# Fitting an antibody to a HicA toxin

A tryptophan on a β-strand, with its broad ring and a nitrogen that can donate a hydrogen bond, is the most distinctive residue of this site. It belongs to the target, a bacterial addiction module toxin of the HicA family, and the binder is an antibody Fv. All the complexes here are computer models, and every outcome is predicted from them rather than measured.

Target sequence: MGRLAGFDYRTVSRRLKKFGFEFCWQAAGSHEIWFCRKSGRYTTIPNHPGDLPEGTLRAILKQAGISPDEFLKK

Starting design: VH: QITLKESGPTLVKPTQTLTLTCTVSGFSLADYVFHWIRQPPGKALEWLGVIFSDGIISYNAAFMSRLTITKDNSKNQVVLTMNNMDPVDTATYYCARGGPSILTFGYWGQGTLVTVSS VL: DIQMTQSPSSLSASVGDRVTITCKASQDNRKGLAWYQQKPGKAPKLLIYDASSRYTGVPDRFSGSGYGTDFTFTISSLQPEDIATYFCQQYSKNTITFGQGTKLEIK

Modelled complex:
């Protein structure tokens, strides 16, 4: 069990907003593109029921330029 | 030096399939967002679709039944395929790298004119 | 789809003049609006993004403003090299559409 377990779409998107990310574009497969104008970074978030796999959340954070430590404090 | 260059046929017959290749240099294709846009002679630009860095795609609804966008990061190539070409599809076709807002176009290829006629 | 109505369709002005071009969106666009310059036979060049942010390398005489549905592009002091067609692009509400352009000529 890892530190990034137990986060669903609602929680992840809410925390990313605190880092300046906003919904940008609805893509295929219920994937959403979220963009931060301040950093120029974007990341892709799947919007479906249930908790995100830890590997998926780790990839989301890496693409967003957010460390797991920073994410967990929010 | 960042460059994008479109290549492919300049003349296509009605009903044929168009394949255009955008070859990029000066940066890693894997890290950026790419768009295809076209401009019919004397008319406004039309956005065709986008491929994001992770390979997620979105197409303009008006064209989506005829479009495929793919990329090959190892070859630095983004490919547009458009089926069932018609004379109204005559246009200059551009590839572009996403700009500061990823949905704007900061770097453009020179464009390639594709004429669709018998 | 969001329709972009651009005004005027053509414009003639003298070197040194202040030039203003407008785009009106059919729906709330927030600040998802960009401006481009296109010279004959060339690809467009990005000038302004997010309604008012100047792209890298773009001279200070080019500016943009607006939010929602009404957007303005301004050249504060027209230069001879500014002869081109100018057009807007919206990129909100899961769509990308372009204005039909304003052809700018110098008297």
């Amino acid at each position: 069990m890892g530190r990034l377990a137990g986060f669903d779409y609602r929680t992840v998107s809410r925390r990313l907003k605190k880092f300046g990310f906003e919904f940008c574009w609805q893509a295929a497969g219920s994937h959403e593109i979220w963009f931060c104008r301040k950093s120029g970074r974007y990341t892709t978030i799947p919007n479906h029921p249930g908790d995100l796999p830890e590997g998926t959340l780790r990839a989301i954070l890496k693409q967003a330029g957010i460390s797991p430590d920073e994410f967990l404090k929010k | 030096q960042i460059t994008l260059k479109e290549s492919g046929p300049t003349l296509v017959k009605p009903t044929q399939t168009l394949t255009l290749t955008c070859t990029v240099s000066g940066f890693s294709l894997a890290d950026y967002v790419f768009h295809w846009i076209r401009q019919p002679p004397g008319k406004a630009l039309e956005w065709l679709g986008v491929i994001f860095s992770d390979g997620i795609i979105s197409y303009n609804a008006a064209f989506m039944s005829r479009l495929t966008i793919t990329k090959d990061n190892s070859k630095n190539q983004v490919v547009l395929t458009m089926n069932n070409m018609d004379p109204v599809d005559t246009a200059t076709y551009y590839c572009a790298r996403g700009g500061p807002s990823i949905l704007t176009f900061g770097y453009w290829g020179q464009g390639t004119l594709v004429t669709v006629s018998s | 789809d969001i329709q972009m109505t651009q005004s005027p369709s053509s414009l003639s002005a003298s070197v040194g003049d202040r030039v203003t071009i407008t785009c009106k969106a059919s729906q709330d666009n927030r600040k998802g609006l960009a401006w481009y310059q296109q010279k004959p036979g060339k690809a467009p060049k990005l000038l302004i993004y997010d309604a008012s942010s100047r792209y890298t390398g773009v001279p200070d005489r080019f500016s943009g403003s607006g939010y929602g549905t009404d957007f303005t592009f301004t050249i504060s002091s027209l230069q001879p090299e500014d002869i081109a067609t100018y057009f807007c692009q919206q990129y909100s509400k899961n769509t990308i559409t372009f204005g039909q352009g304003t052809k700018l000529e110098i008297k």

The prefixes H: and L: mark the binder's heavy and light chains, and target residues have no prefix. Numbering runs sequentially along each chain, without a standard antibody scheme.

At the start, the tryptophan, W25, meets residues from both chains. The heavy chain also covers Y42 and nearby strand residues, while the light chain faces R37 in a target loop. Each candidate is made from the running best, initially the starting design, and compared with it.

## Candidate 1

In CDR-H2, H:S53 hydrogen-bonds to Y42, while H:S58 touches W25 and hydrogen-bonds to it. What comes of S to N at position H:53 together with S to Q at position H:58?

The predicted effect is strongly negative, and both serines stay. The binder cannot be placed reliably, so its new contacts are unknown. Longer amides may not fit where small hydroxyls do, but neither replacement is tested alone.

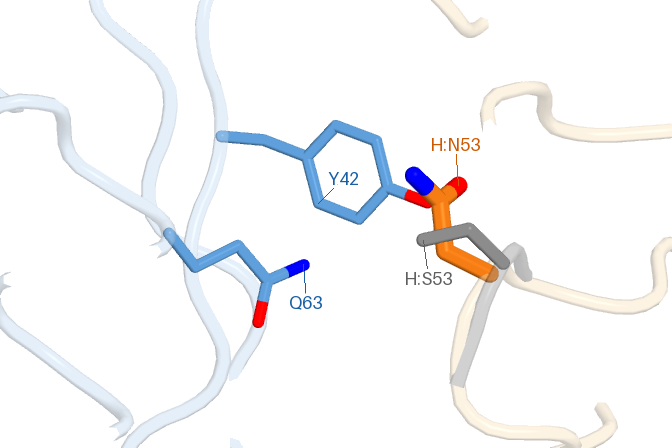
S to N at position H:53, overlaid on the earlier design's pose, with the old side chain gray, the new one orange, and target residues Y42 and Q63 blue. Dashes in these pictures mark polar contacts in a single prediction; the discussion ignores those that don't recur across predictions.

## Candidate 2

H:L103 in CDR-H3 rests against C24 and W25. How does L to M at position H:103 fare?

Its predicted effect is positive, making this the running best. The methionine lies against W25 but not C24, and H:S58 stops packing against W25. These losses do not explain the gain, though a flexible, unbranched chain may follow the ring more comfortably.

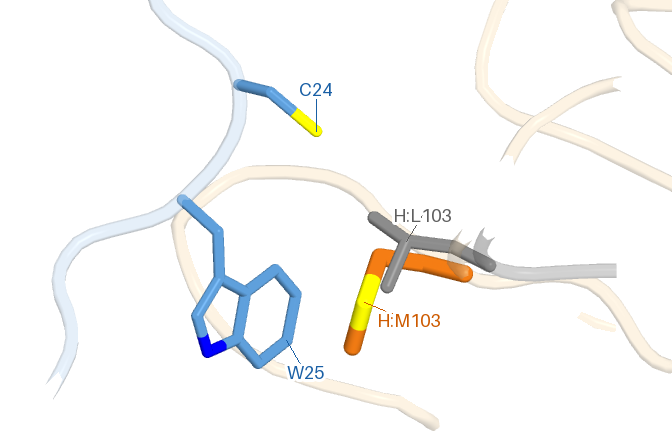
L to M at position H:103, with target residues C24 and W25.

## Candidate 3

H:V33 in CDR-H1 contacts Y42, and L:T95 in CDR-L3 only grazes W25. What happens with V to I at position H:33 plus T to N at position L:95?

The pair has a negative predicted effect and is dropped. Both positions keep their contacts, but H:S53 loses a hydrogen bond to Q63, and L:N94 loses its hold on W25 and the Q26 backbone. The cost may lie in disturbed neighbours, with neither replacement singled out.

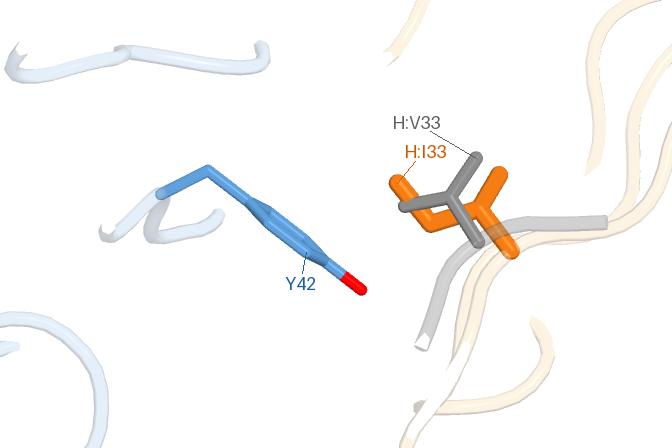
V to I at position H:33, beside the target's Y42.

## Candidate 4

H:D54 in CDR-H2 hydrogen-bonds to T44, while H:S58 bonds to W25 and sits against A27. What follows from D to N at position H:54 with S to M at position H:58?

The effect is predicted to be strongly negative, so the running best stands. No trustworthy arrangement of the complex emerges. Methionine lacks the serine hydroxyl and asparagine lacks the aspartate charge, and either loss could matter.

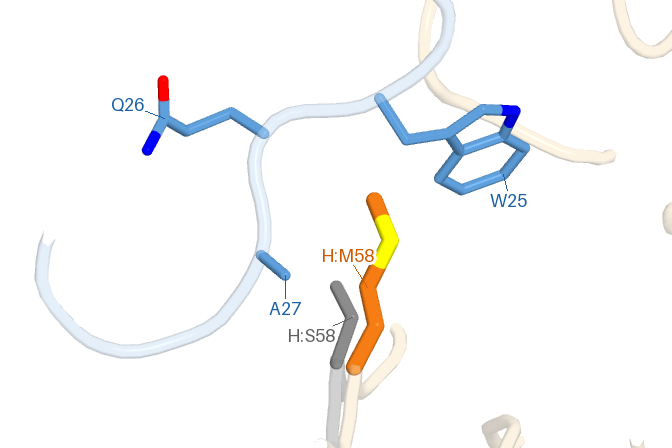
S to M at position H:58, with target residues W25, Q26 and A27.

## Candidate 5

L:I96 in CDR-L3 presses against W25. What does I to M at position L:96 do?

The predicted effect is negative, and isoleucine remains. Methionine makes only glancing contact with W25, suggesting that the branched shape fills this space better. A side chain that suits one position around the ring need not suit another.

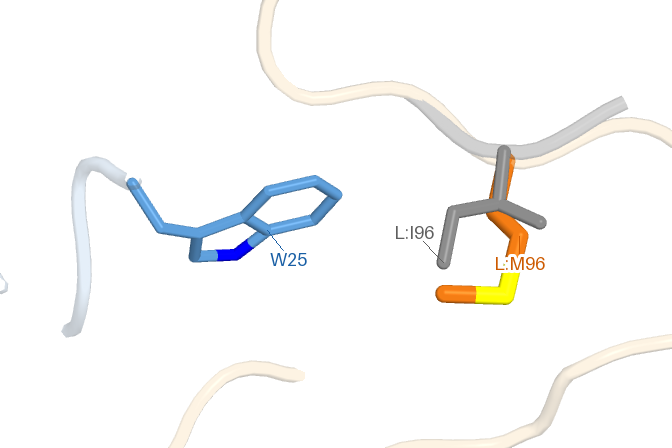
I to M at position L:96, beside the target's W25.

## Candidate 6

H:I57 in CDR-H2 shares a backbone-to-backbone hydrogen bond with A28. What is the result of I to V at position H:57?

The predicted effect is about neutral, leaving the running best unchanged. Valine keeps the same bond, which uses main-chain atoms and so probably depends little on one extra side-chain carbon.

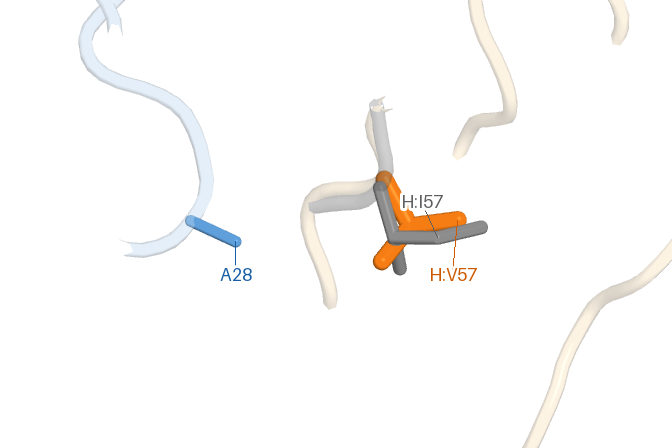
I to V at position H:57, beside the target's A28.

## Candidate 7

H:I57 bonds to the A28 backbone, and L:D50 in CDR-L2 forms a salt bridge with R37. What about I to R at position H:57 with D to I at position L:50?

Together they have a strongly negative predicted effect and are discarded. H:R57 loses the backbone bond and merely brushes A27 and A28, while L:I50 touches R37 without pairing with its charge. Losing either polar anchor could account for the result.

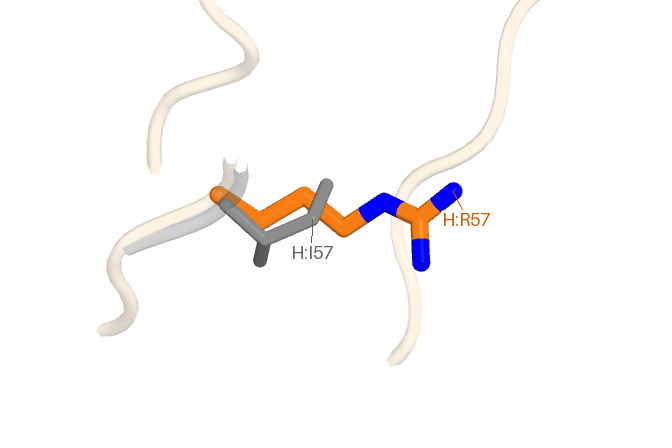
I to R at position H:57, with no target residue near enough to be drawn.

## Candidate 8

H:F52 in CDR-H2 lies against the target's I33 and Y42. How does the design respond to F to L at position H:52?

The predicted effect is negative, so phenylalanine stays. Leucine reaches the same partners, and H:I56 even gains contact with T44, so the contacts do not explain the loss. A broad, flat ring may cover this patch more fully.

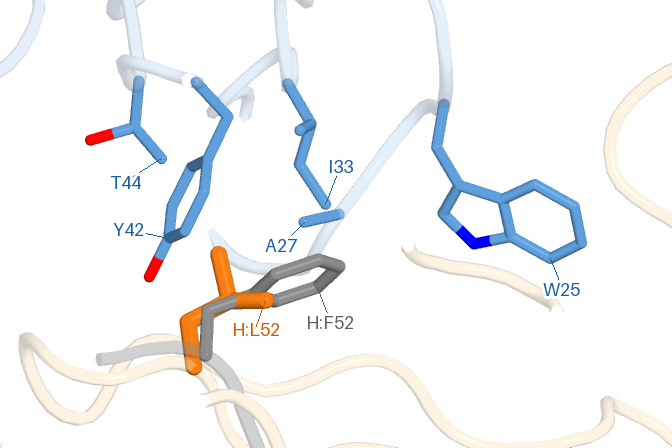
F to L at position H:52, with target residues W25, A27, I33, Y42 and T44.

## Candidate 9

H:V33 touches Y42, and H:I56 in CDR-H2 leans on the target's H31. What comes of V to I at position H:33 combined with I to V at position H:56?

The predicted effect is positive, and both replacements enter the running best. Each residue keeps its partner, so the gain may reflect a finer fit in size, though neither earns separate credit. H:I33 also appears in candidate 3, which suggests that its companion replacement matters.

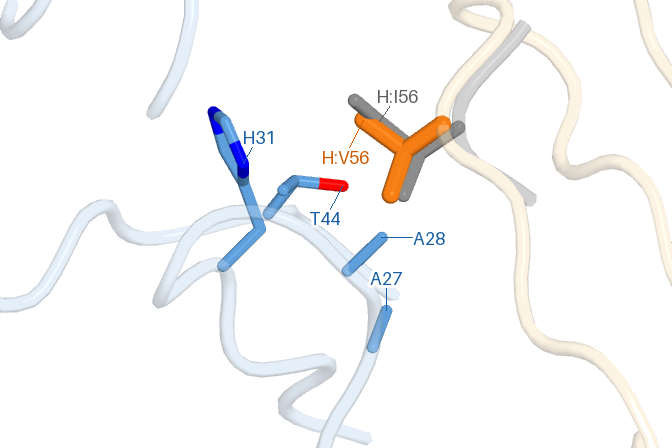
I to V at position H:56, with target residues A27, A28, H31 and T44.

## Candidate 10

H:I57 holds A28 through its main chain. What does I to L at position H:57 bring?

The effect is predicted to be essentially neutral, and the replacement is not adopted. Leucine preserves the backbone bond, as valine does, so the exact shape of an aliphatic side chain seems unimportant here.

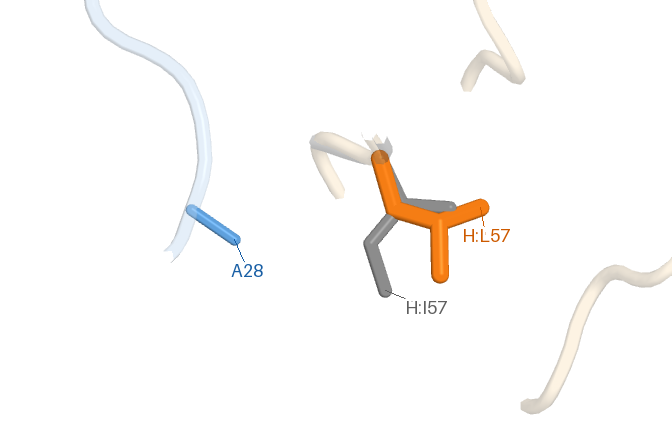
I to L at position H:57, beside the target's A28.

## Candidate 11

H:I57 bonds to A28, while L:K31 in CDR-L1 scarcely reaches R37. What happens when I to L at position H:57 accompanies K to D at position L:31?

The combination has a positive predicted effect and becomes the running best. H:L57 keeps the backbone bond, and L:D31 forms a salt bridge with R37. Since the leucine alone is neutral, the gain probably comes from turning a like charge near the arginine into an opposite one.

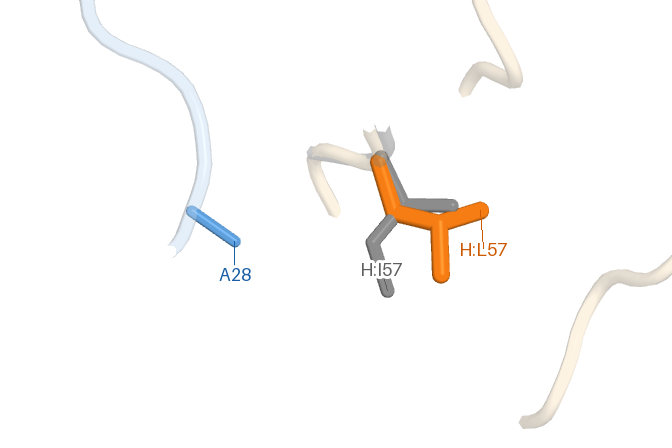
I to L at position H:57, shown with the target's A28.

## Candidate 12

L:D50 pairs with the charge of R37. How does D to E at position L:50 fare?

Its predicted effect is roughly neutral, and aspartate is retained. Glutamate keeps the salt bridge and also lies against the arginine. The charge appears to matter more than the length of the chain carrying it.

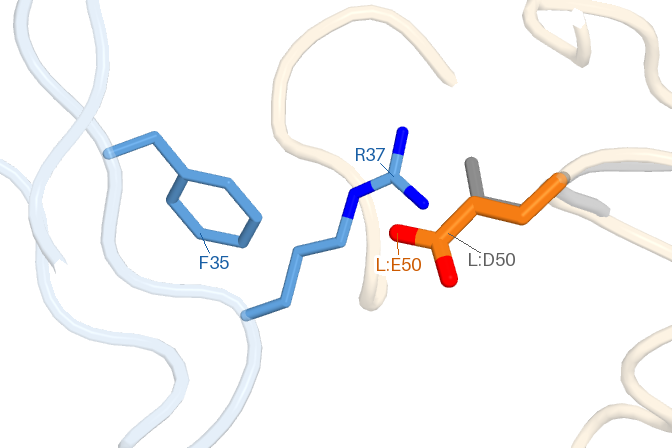
D to E at position L:50, with target residues F35 and R37.

## Candidate 13

H:M103 rests on W25, which L:Y91 in CDR-L3 only skims. What follows from M to R at position H:103 with Y to N at position L:91?

The predicted effect is strongly negative, and neither is kept. H:R103 still contacts W25 and hydrogen-bonds to the C24 backbone, while L:N91 has no consistent target contact. H:H35, H:V50 and H:F52 gain contact with W25, and H:S58 loses contact with A27. The added contacts may be outweighed by a charge in hydrophobic surroundings or by the loss of the tyrosine's support.

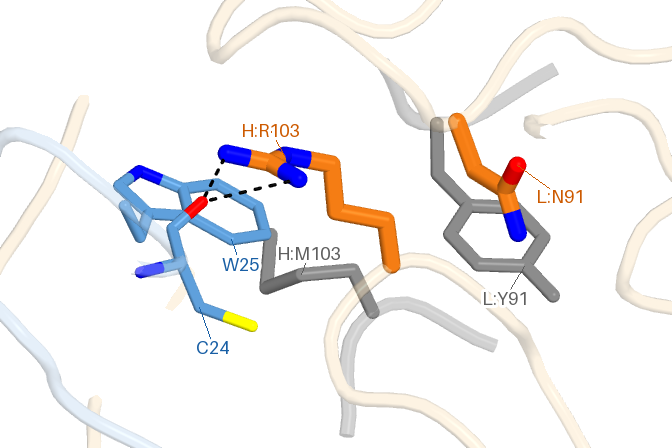
M to R at position H:103 and Y to N at position L:91, with target residues C24 and W25.

## Candidate 14

H:V56 meets the target's H31, while L:N94 in CDR-L3 lies against W25 and Q26 and hydrogen-bonds to the Q26 backbone. What is the result of V to T at position H:56 plus N to F at position L:94?

A strongly negative predicted effect leaves the running best in place. H:T56 loses H31 and only grazes the target's A27, I33 and T44. L:F94 keeps W25 but gives up Q26, whose backbone now bonds to H:S58. The lost nonpolar contact, the lost amide bond or both may be responsible.

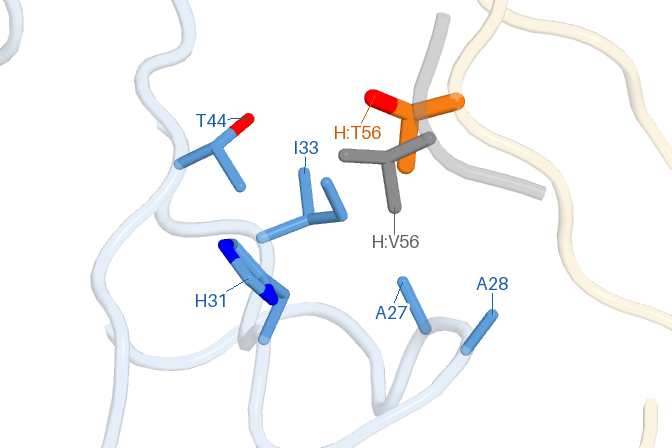
V to T at position H:56, with target residues A27, A28, H31, I33 and T44.

## Candidate 15

H:L57 bonds to the A28 backbone, and H:P100 in CDR-H3 lightly brushes F35. What about L to I at position H:57 with P to F at position H:100?

The effect is predicted to be negative, and the pair is set aside. The contacts are unchanged and offer no explanation. Because isoleucine and leucine perform alike in candidate 10, the likelier cause is removal of the proline, whose rigidity may shape the loop.

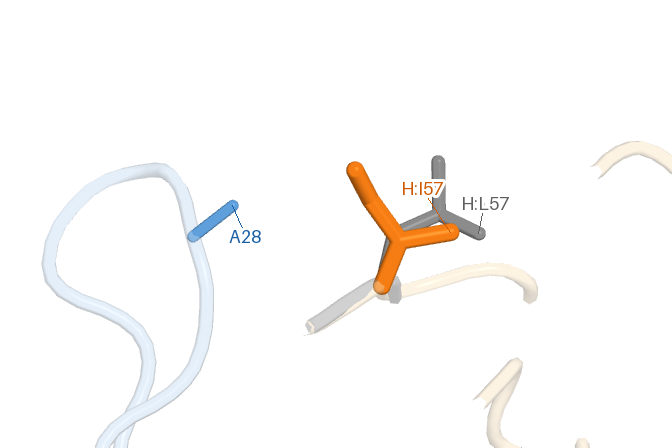
L to I at position H:57, beside the target's A28.

## Candidate 16

H:F52 still contacts the target's I33 and Y42, now in a design carrying H:I33, H:V56, H:L57 and L:D31. What does F to L at position H:52 do in this setting?

The predicted effect is again negative, and the ring stays. Leucine retains both partners, as in candidate 8. The same result in two settings strengthens the inference that aromatic shape or area matters.

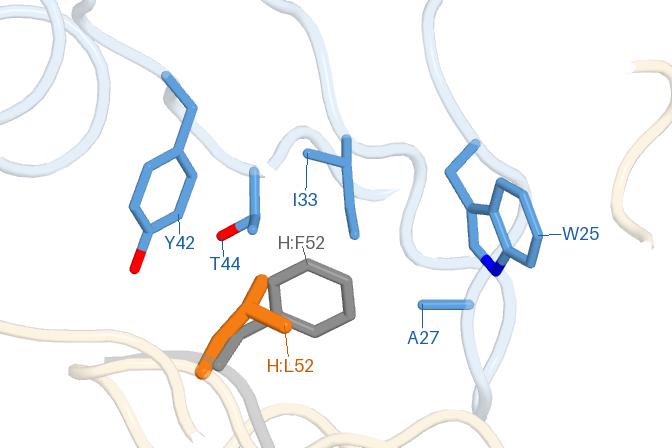
F to L at position H:52, among target residues W25, A27, I33, Y42 and T44.

## Candidate 17

With H:F52 lying against the target's I33 and Y42, what comes of F to D at position H:52?

Its predicted effect is strongly negative, so the running best holds. H:D52 touches Y42 but loses the target's I33, and it hydrogen-bonds to T44 while H:D54 stops doing so. H:V56 gains contact with T44. The replacement seems to trade one hydrogen bond for another while putting a charge on a hydrophobic patch, close to an existing aspartate.

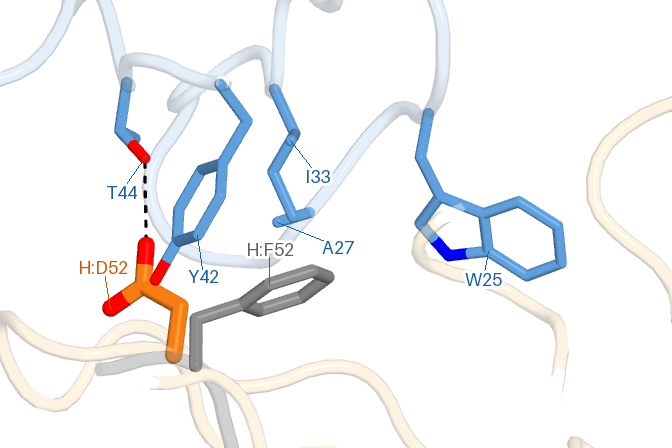
F to D at position H:52, with target residues W25, A27, I33, Y42 and T44.

## The overall best

Candidate 11 is the best design, with a confidently modelled interface and a strongly positive predicted effect relative to the start. It carries V to I at position H:33, I to V at position H:56, I to L at position H:57, L to M at position H:103 and K to D at position L:31.

Final design: VH: QITLKESGPTLVKPTQTLTLTCTVSGFSLADYIFHWIRQPPGKALEWLGVIFSDGVLSYNAAFMSRLTITKDNSKNQVVLTMNNMDPVDTATYYCARGGPSIMTFGYWGQGTLVTVSS VL: DIQMTQSPSSLSASVGDRVTITCKASQDNRDGLAWYQQKPGKAPKLLIYDASSRYTGVPDRFSGSGYGTDFTFTISSLQPEDIATYFCQQYSKNTITFGQGTKLEIK

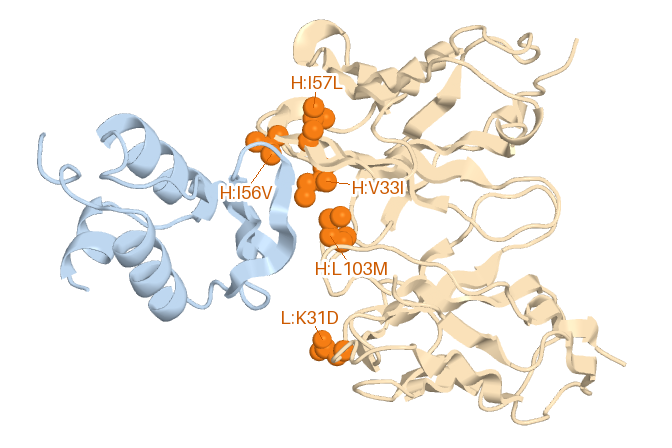
The final complex, with the target pale blue, the binder pale orange and the side chains that differ from the start as orange spheres.

## What this target wants

Around W25, the predictions favor uncharged, hydrophobic side chains: methionine at H:103 and isoleucine at L:96, alongside the framework's H:W47. Over the target's I33 and Y42 they favor phenylalanine at H:52. H:I33 on Y42 and H:V56 on the target's H31 are favored as a pair. H:I102 covers C24, F35 and Y42, although, like H:W47, it is never varied.

Near R37, the predictions favor acidic residues, with aspartate at L:31 and either aspartate or glutamate at L:50. They also favor keeping the small hydrogen-bonding residues H:S53, H:D54, H:S58 and L:N94, though that evidence comes only from paired replacements. At H:57, isoleucine, valine and leucine all preserve the backbone bond to A28.

The models disfavor leucine and especially aspartate at H:52, as well as methionine at L:96. With less certainty, since each comes with another replacement, they argue against arginine at H:57 or H:103, threonine at H:56, isoleucine at L:50 and phenylalanine in place of H:P100.